# Fitting a nanobody to a helical face of a pyrin domain

How can a binder cover exposed hydrophobic side chains while satisfying the polar groups around them? That is the problem posed by this site on a pyrin domain-containing protein from Catarrhini. The target's helices present Trp8, Leu83 and Met86 among polar and charged residues such as Glu15, Gln16 and Glu90.

Target sequence: MTSPQLEWTLQTLLEQLNEDELKSFKSLLRALPLEDVLQQTRWSEVEEADGKKLAEILIHTSSENWIRSATVTVLEEMNLTELCKMAKAEMLVRPPP

Starting nanobody: QVQLVESGGGLVQAGGSLRLSCAASGIISSIIGMGWYRQAPGKERELVAGITTRRGVTYYADSVKGRFTISRDNAKNTVYLQMNSLKPEDTAVYYCAALTLDPLKSIYWGQGTQVTVSS

The two are predicted to dock like this:
């Protein structure tokens, strides 16, 4: 079970992407080694998804570790420096015990 | 850089309602989302609800869906949490949080406001 914090953070980050950037995010995401359930997902659902729906799909189809790593990786590839920095701070840093 | 001030907490009977407010000030242009977390004694802080600043897209934890509503005013500097059908398990300190693109700090917290729901 992935945390509500991760879903909301992901939703908030994806909200910052314009239409073209979200399309690029999805394309780069597809090129990664996908976990089994996401690989079985009808990709038309991903292509039609807005940021909220995409966050929902990823949370229900992928592990938290994969989501954290994939998001940072794709944002780096897109050269979205401010968003990548926020993602690294909120997604790669382990929460305090 | 960002200051958050909560208000609206208090004591209420089960089944009652409260409305929390959170006013943001400082470098508010860096805020990309605002939300409410809660922490009961001896438990971890948990996300309750969130709203994005650009399009107002909302998120709710399963435990509050249908009972709580997050919103923001026309000025976009204040968010509200309308809490209906309150239960004793909703008793907690509620914290406002802001997710930011601030290079120094990605999340800012308010001081918290106590919500107590008596049976």
């Amino acid at each position: 079970m992935t945390s509500p914090q991760l879903e909301w953070t992901l939703q908030t980050l994806l909200e910052q992407l314009n239409e073209d950037e979200l399309k690029s995010f999805k394309s780069l995401l597809r090129a990664l080694p996908l976990e089994d359930v996401l690989q079985q997902t009808r990709w038309s659902e991903v292509e039609e998804a807005d940021g909220k729906k995409l966050a929902e799909i990823l949370i229900h189809t992928s592990s938290e570790n994969w989501i954290r790593s994939a998001t940072v990786t794709v944002l780096e590839e897109m050269n979205l420096t401010e968003l990548c920095k926020m993602a690294k701070a909120e997604m790669l840093v382990r929460p305090p015990p | 850089q960002v200051q958050l001030v909560e208000s609206g907490g208090g004591l209420v009977q089960a089944g009652g309602s409260l409305r929390l407010s959170c006013a943001a000030s400082g470098i508010i242009s860096s805020i990309i989302g605002m939300g409410w977390y809660r922490q009961a004694p001896g438990k971890e802080r948990e996300l309750v609800a969130g709203i994005t600043t650009r399009r107002g897209v909302t998120y709710y934890a399963d435990s509050v869906k249908g009972r709580f509503t997050i919103s923001r005013d026309n000025a976009k500097n204040t968010v509200y949490l309308q809490m209906n059908s309150l239960k004793p398990e909703d008793t907690a300190v509620y914290y406002c949080a802001a997710l930011t693109l601030d290079p120094l700090k990605s999340i800012y917290w308010g001081q918290g406001t106590q919500v107590t729901v008596s049976s």

Numbering runs sequentially along each chain, without an antibody scheme. All structures and binding effects here come from computation rather than measurement. Each variant is made from the best design so far, the incumbent, and compared with it.

## Ser106Thr

Does the binder bind the target better with Ser106Thr? No, it is predicted to bind worse. In CDR3, serine and threonine both hydrogen-bond to the target's Glu90, but threonine packs against Met86 and Ala89 instead of Glu90. The binder's Arg45 also gains a hydrogen bond to the backbone of target Pro97. These contacts do not explain the loss, and serine stays.

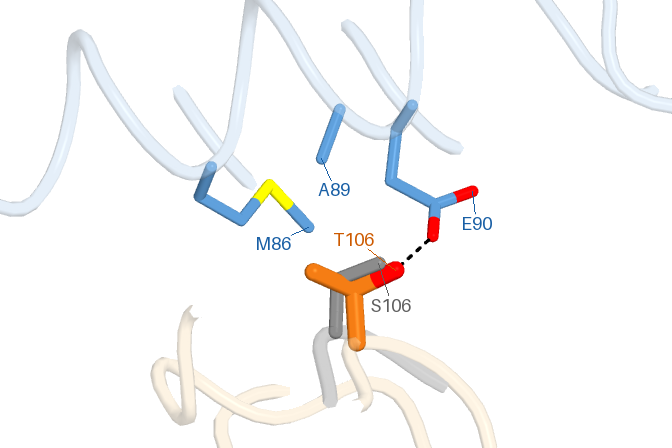
Ser106Thr beside Met86, Ala89 and Glu90, with the old side chain gray, the new one orange and target residues blue. Throughout, dashed lines are the polar contacts of just the one model drawn; the text counts only contacts that most of the models share.

## Ile107Ser

How does Ile107Ser affect affinity for the target? Predicted affinity increases. This CDR3 isoleucine only grazes the target's Glu90, whereas serine hydrogen-bonds to it, and a hydroxyl plausibly suits a carboxylate better than a hydrocarbon does. The binder's Leu99 also reaches Glu90, although its Arg54 loses a backbone bond to target Gln16 and its Leu101 leaves target Glu82. This variant becomes the incumbent.

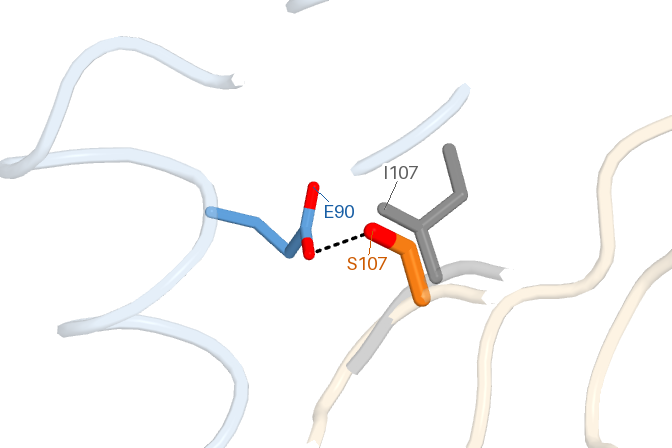
Ile107Ser beside the target's Glu90.

## Leu99Met and Thr100Val

Is the variant with Leu99Met and Thr100Val likely to gain or lose affinity? It is predicted to gain. In CDR3, Met99 keeps leucine's contacts with the target's Trp8, Thr12 and Met86, adding Thr9 and giving up Glu90. Residue 100 merely brushes Met86 in either form.

Hydrogen bonds form from the binder's Tyr37 to target Gln5, from Arg54 to the Gln16 backbone, and from the Thr58 backbone to Gln11, while Ser107 loses its bond to Glu90. Flexible methionine may fit the surface better, but this pair cannot assign the credit. Both mutations carry forward.

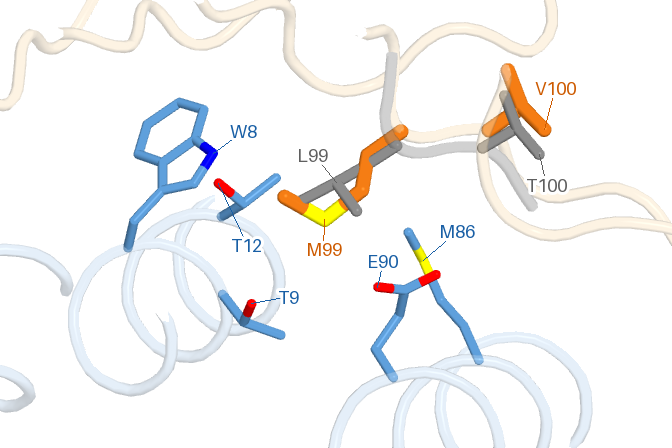
Leu99Met and Thr100Val with the target's Trp8, Thr9, Thr12, Met86 and Glu90.

## Gly50Arg and Val57Thr

Are Gly50Arg and Val57Thr together a help, a hindrance or neither? They are a large predicted hindrance, leaving no reliable model of the complex. In the incumbent's CDR2, Gly50 just touches the target's Trp8 and Val57 rests against Lys52. Arginine may be too big for glycine's place, though either mutation could be responsible. Neither is kept.

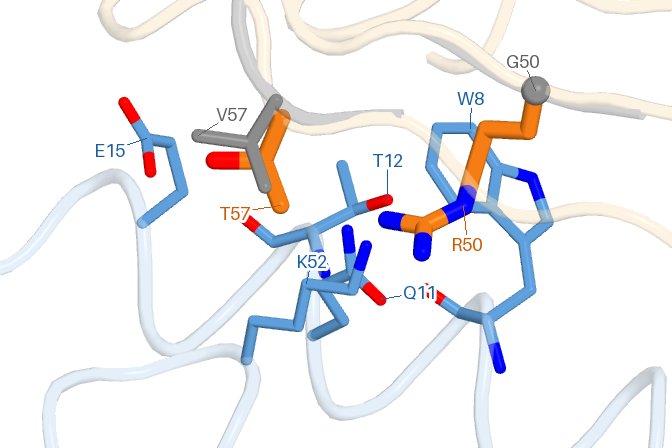
Gly50Arg and Val57Thr laid onto the earlier pose, near the target's Trp8, Gln11, Thr12, Glu15 and Lys52.

## Ser106Thr in the new background

Is the interaction likely to be reinforced by Ser106Thr now? No, predicted binding is about the same. Threonine preserves serine's hydrogen bond and packing with the target's Glu90 and adds contact with Met86. The extra methyl group is apparently tolerated in this background but earns nothing, so serine remains.

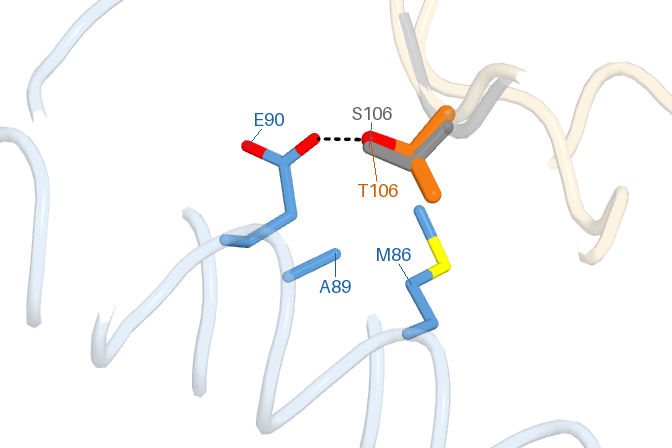
Ser106Thr with the target's Met86, Ala89 and Glu90.

## Thr52Val

Does Thr52Val make the binder bind better? No, modelled binding is worse. In CDR2, Thr52 lies against the target's Trp8 and Glu15. Valine keeps both and adds Thr12, while the binder's Tyr37 loses its bond to target Gln5. The two side chains have similar shapes, so threonine's hydroxyl may matter beside charged Glu15, even without a modelled hydrogen bond to the target. Threonine stays.

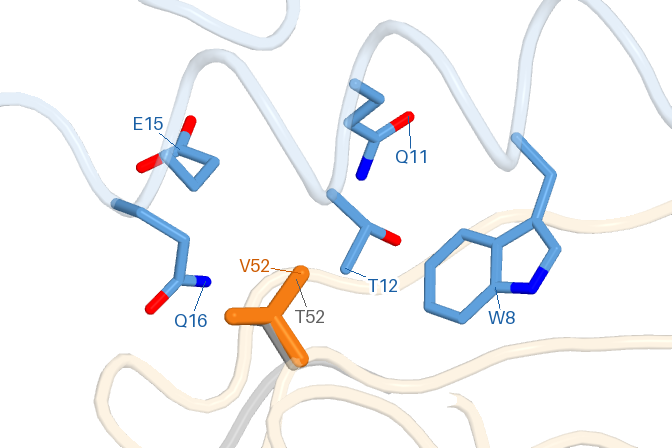
Thr52Val among the target's Trp8, Gln11, Thr12, Glu15 and Gln16.

## Ile32Arg and Ser106Ile

What do Ile32Arg and Ser106Ile do to affinity? Predicted affinity falls sharply, and no dependable binding pose emerges. Ile32 in CDR1 normally contacts the target's Thr12, Gln16 and Met86. The pair puts a long, charged side chain there and removes the hydroxyl that bonds to target Glu90. Either change could hurt, and both are discarded.

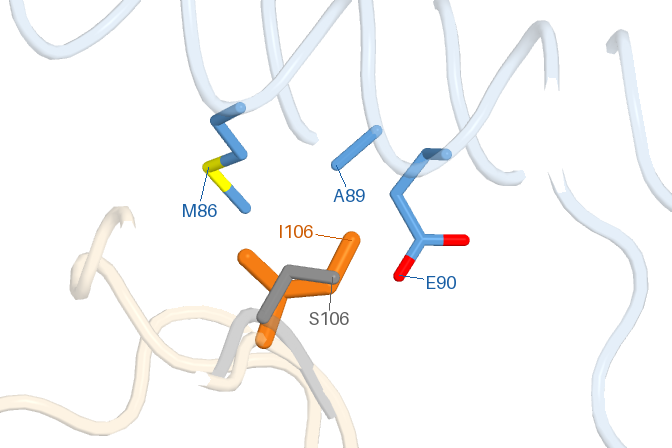
Ser106Ile near the target's Met86, Ala89 and Glu90.

## Ile32Val and Thr52Ile

Should the variant with Ile32Val and Thr52Ile gain or lose affinity? It is expected to lose a great deal. Val32 keeps the target's Gln16 and Met86 but releases Thr12, while Ile52 adds Gln11 and Thr12 to its Trp8 and Glu15 contacts. The binder's Tyr37 and Thr58 lose their bonds to target Gln5 and Gln11. A bulkier, nonpolar residue 52 is a reasonable suspect, but the effects are not separated. The incumbent stands.

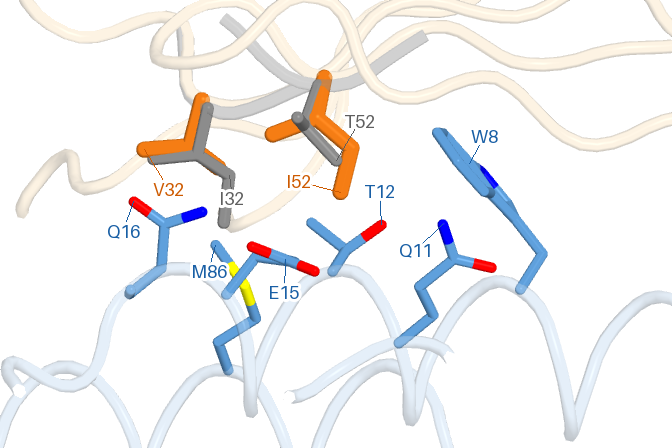
Ile32Val and Thr52Ile with the target's Trp8, Gln11, Thr12, Glu15, Gln16 and Met86.

## Ile32Ala

What is your verdict on Ile32Ala: help, hindrance or neither? It is a predicted help. Alanine gives up the target's Thr12 but still touches Gln16 and Met86, and the binder's framework Leu47 gains contact with target Pro4. A smaller side chain may let the surfaces settle together more comfortably. This variant becomes the incumbent.

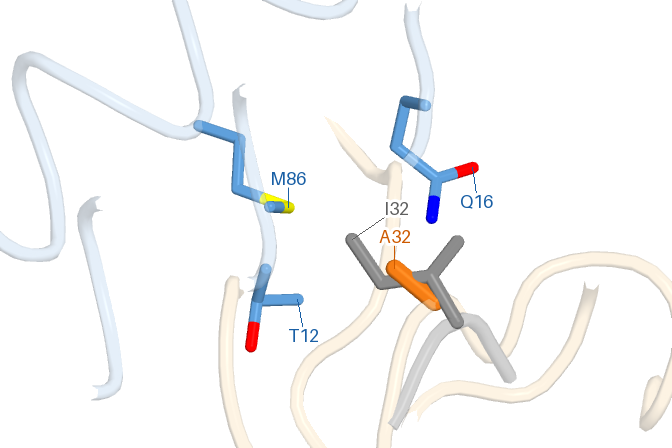
Ile32Ala beside the target's Thr12, Gln16 and Met86.

## Arg55Asn and Val100Thr

Are Arg55Asn and Val100Thr likely to reinforce the interaction? No, they are predicted to undermine it severely. In CDR2, Arg55 forms a salt bridge with the target's Glu15 and hydrogen-bonds to the backbones of Glu15 and Leu17. Short, neutral asparagine offers only packing and a bond from its own backbone to Glu15. Residue 100 still hardly touches target Met86.

The binder's Arg54 gains a bond to the Glu15 backbone, but Ala32, Tyr37 and Leu47 lose contact with target Gln16, Gln5 and Pro4, respectively. Losing arginine's charge and reach is the likelier cause, though this pair alone cannot show it. Neither mutation is kept.

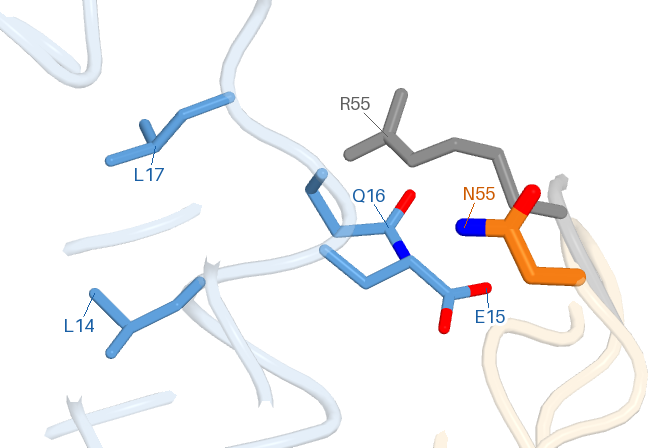
Arg55Asn near the target's Leu14, Glu15, Gln16 and Leu17.

## Thr52His

Does the binder bind better with Thr52His? No, predicted binding is far worse, with no trustworthy pose. Histidine is polar, but its ring probably needs more room than threonine occupies against the target's Trp8 and Glu15. Taken with the valine result, this suggests a need for both small size and polarity. Threonine stays.

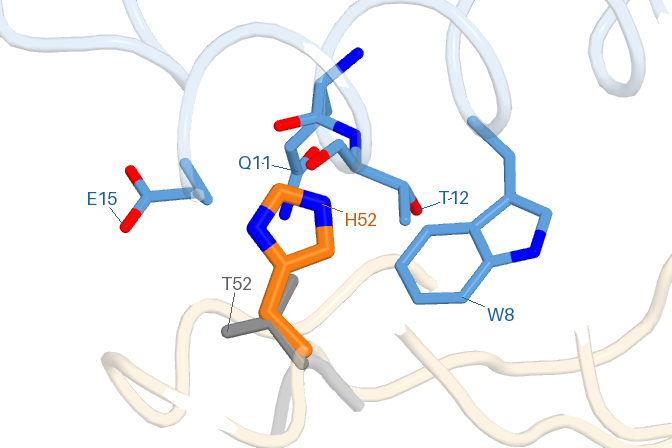
Thr52His laid onto the earlier pose, near the target's Trp8, Gln11, Thr12 and Glu15.

## Leu101Arg

What effect does Leu101Arg have on affinity? There is no discernible predicted effect. This CDR3 leucine packs against the target's Leu83 and Met86, whereas arginine hydrogen-bonds to Gln16. The backbone of the binder's Arg55 also gains a bond to target Glu15. The polar gains may offset the lost hydrophobic packing, and leucine remains.

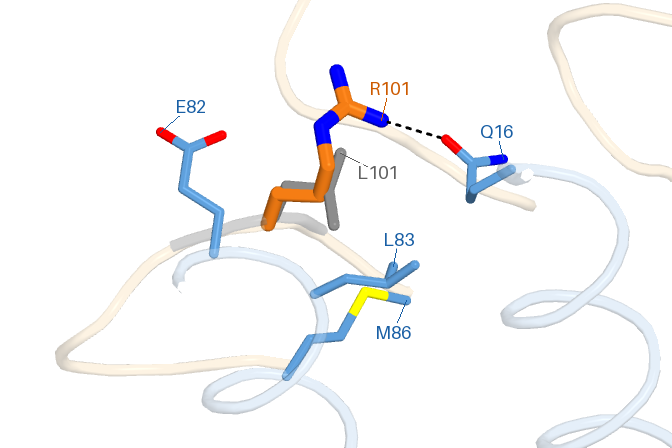
Leu101Arg among the target's Gln16, Glu82, Leu83 and Met86.

## Ala32Met and Arg55Ile

Is affinity likely to rise or fall with Ala32Met and Arg55Ile? It is predicted to fall steeply, and the complex cannot be modelled with confidence. Methionine restores bulk beside the target's Gln16 and Met86, while isoleucine cannot make arginine's bonds to Glu15 and Leu17. Both are plausible liabilities, their shares are unknown, and neither is kept.

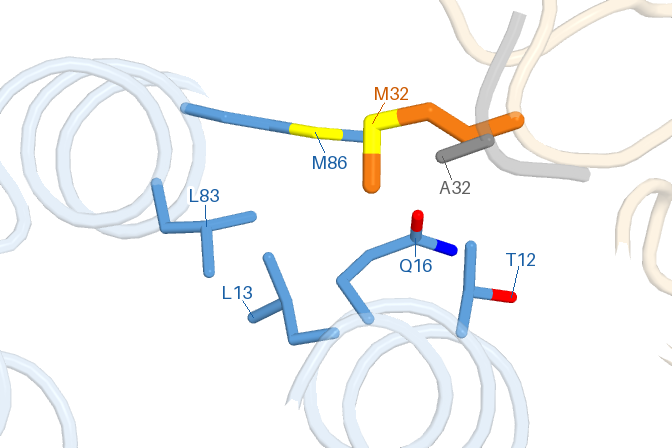
Ala32Met near the target's Thr12, Leu13, Gln16, Leu83 and Met86.

## Val100Thr

Does Val100Thr alone help, hinder or do neither? Neither, according to the prediction. Both side chains only skim the target's Met86, and the binder's Leu47 loses contact with target Pro4. Valine stays. This indifference points to Arg55Asn as the source of the earlier large loss, and suggests that Leu99Met supplies the gain it shares with Thr100Val.

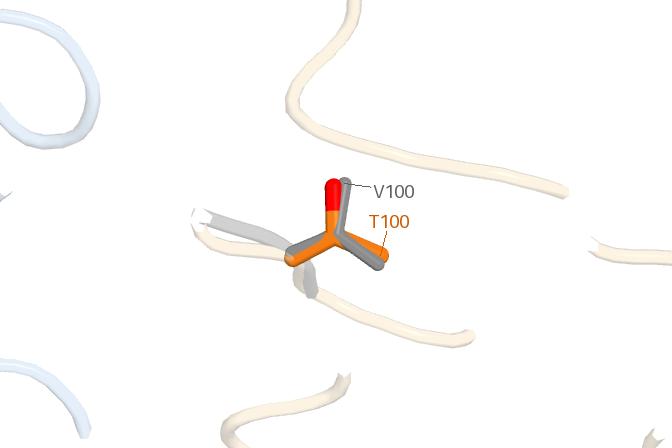
Val100Thr, with no target residue close enough to be drawn.

## Pro103Glu

Is Pro103Glu likely to reinforce the interaction? No, modelled binding is largely unchanged. This CDR3 proline scarcely reaches the target's Lys85, while glutamate forms a salt bridge and a bond from its own backbone to that lysine. The binder's Leu47 loses contact with target Pro4. The costs of shedding water and losing proline's rigidity may cancel the new bonds. Proline remains.

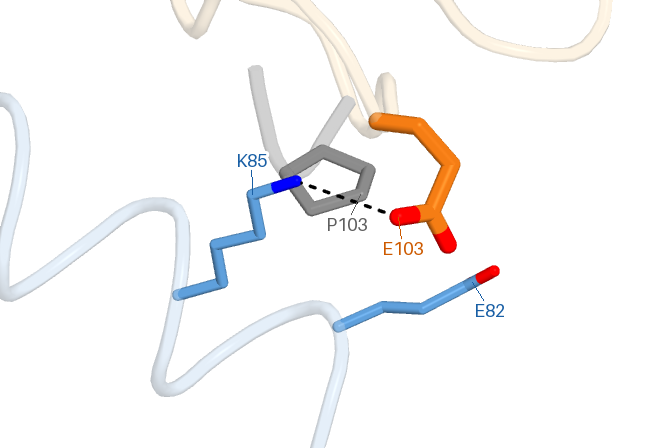
Pro103Glu beside the target's Glu82 and Lys85.

## Met99Val

Does Met99Val improve binding? No, predicted binding is far worse, and no convincing pose remains. In the incumbent, Met99 spans the target's Trp8, Thr9, Thr12, Met86 and Glu90. Short, branched valine probably cannot bridge these helices as leucine and methionine do. Methionine stays.

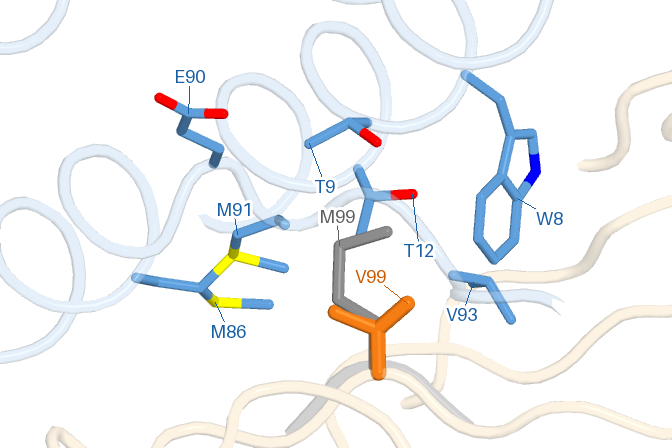
Met99Val with target residues including Trp8, Thr9, Thr12, Met86 and Glu90.

## Thr52Val and Ser106His

How do Thr52Val and Ser106His affect affinity? Predicted affinity decreases. Val52 keeps threonine's contacts with the target's Trp8 and Glu15. His106 spreads over target Lys85, Met86, Ala89 and Glu90 but lacks serine's hydrogen bond to Glu90. Since Thr52Val is unfavorable alone in an earlier background, histidine's contribution is uncertain. Both are discarded.

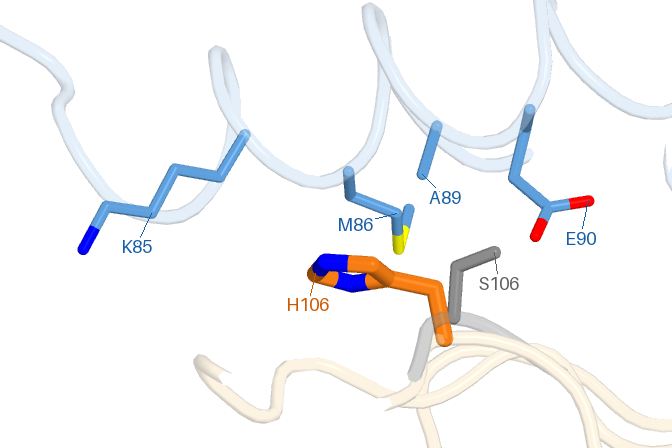
Ser106His beside the target's Lys85, Met86, Ala89 and Glu90.

## Arg54Ser

Is the Arg54Ser variant likely to gain or lose affinity? It is expected to lose heavily, with no credible pose. In CDR2, Arg54 lies against the target's Gln16 and hydrogen-bonds to its backbone at the end of a helix. Serine is probably too short to do either, and it lacks the positive charge that suits a helix's C-terminal end. Arginine stays.

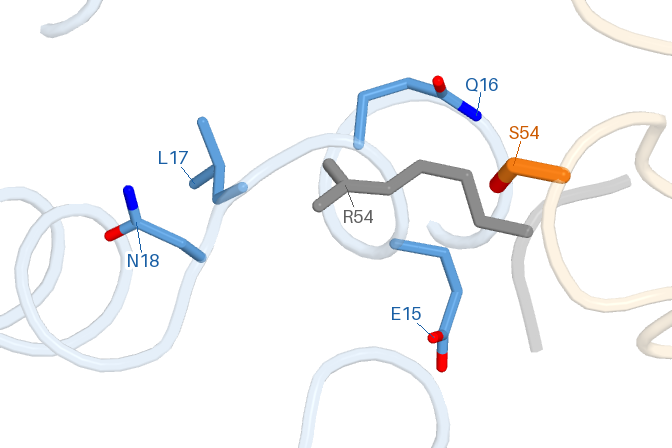
Arg54Ser near the target's Glu15, Gln16, Leu17 and Asn18.

## What this target wants from a binder

The best design carries Ile32Ala, Leu99Met, Thr100Val and Ile107Ser. It is predicted to bind far better than the starting nanobody, and its interface is modelled with confidence.

Final nanobody: QVQLVESGGGLVQAGGSLRLSCAASGIISSIAGMGWYRQAPGKERELVAGITTRRGVTYYADSVKGRFTISRDNAKNTVYLQMNSLKPEDTAVYYCAAMVLDPLKSSYWGQGTQVTVSS

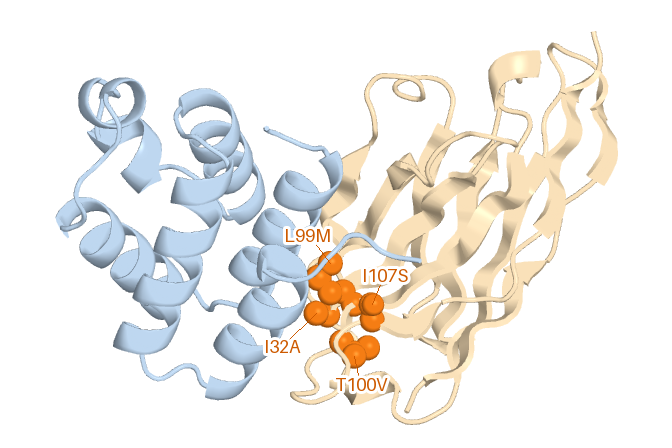
The final complex, with the target pale blue, the binder pale orange and side chains that differ from the start as orange spheres.

The predictions favor a long, flexible hydrophobic residue at binder position 99, reaching from the target's Trp8 to Met86, with the binder's Leu47 and Tyr59 also covering Trp8. They favor arginines at 54 and 55 to engage target residues Glu15 to Leu17, a small alanine at 32 and a compact, polar threonine at 52. Near target Glu90, serines suit positions 106 and 107, although only Ser106 retains its hydrogen bond. The binder's Tyr37 and Thr58 add polar links to target Gln5, Gln11 and Lys52.

Positions 100, 101 and 103 tolerate the substitutions tried, without predicted benefit. The predictions argue against shortening residues 54, 55 or 99, and against making 52 larger or nonpolar. Bulk at 32 or 50 also looks risky, though the evidence at 50 comes only from a paired mutation. On this surface, extra contacts alone do not reliably improve predicted binding.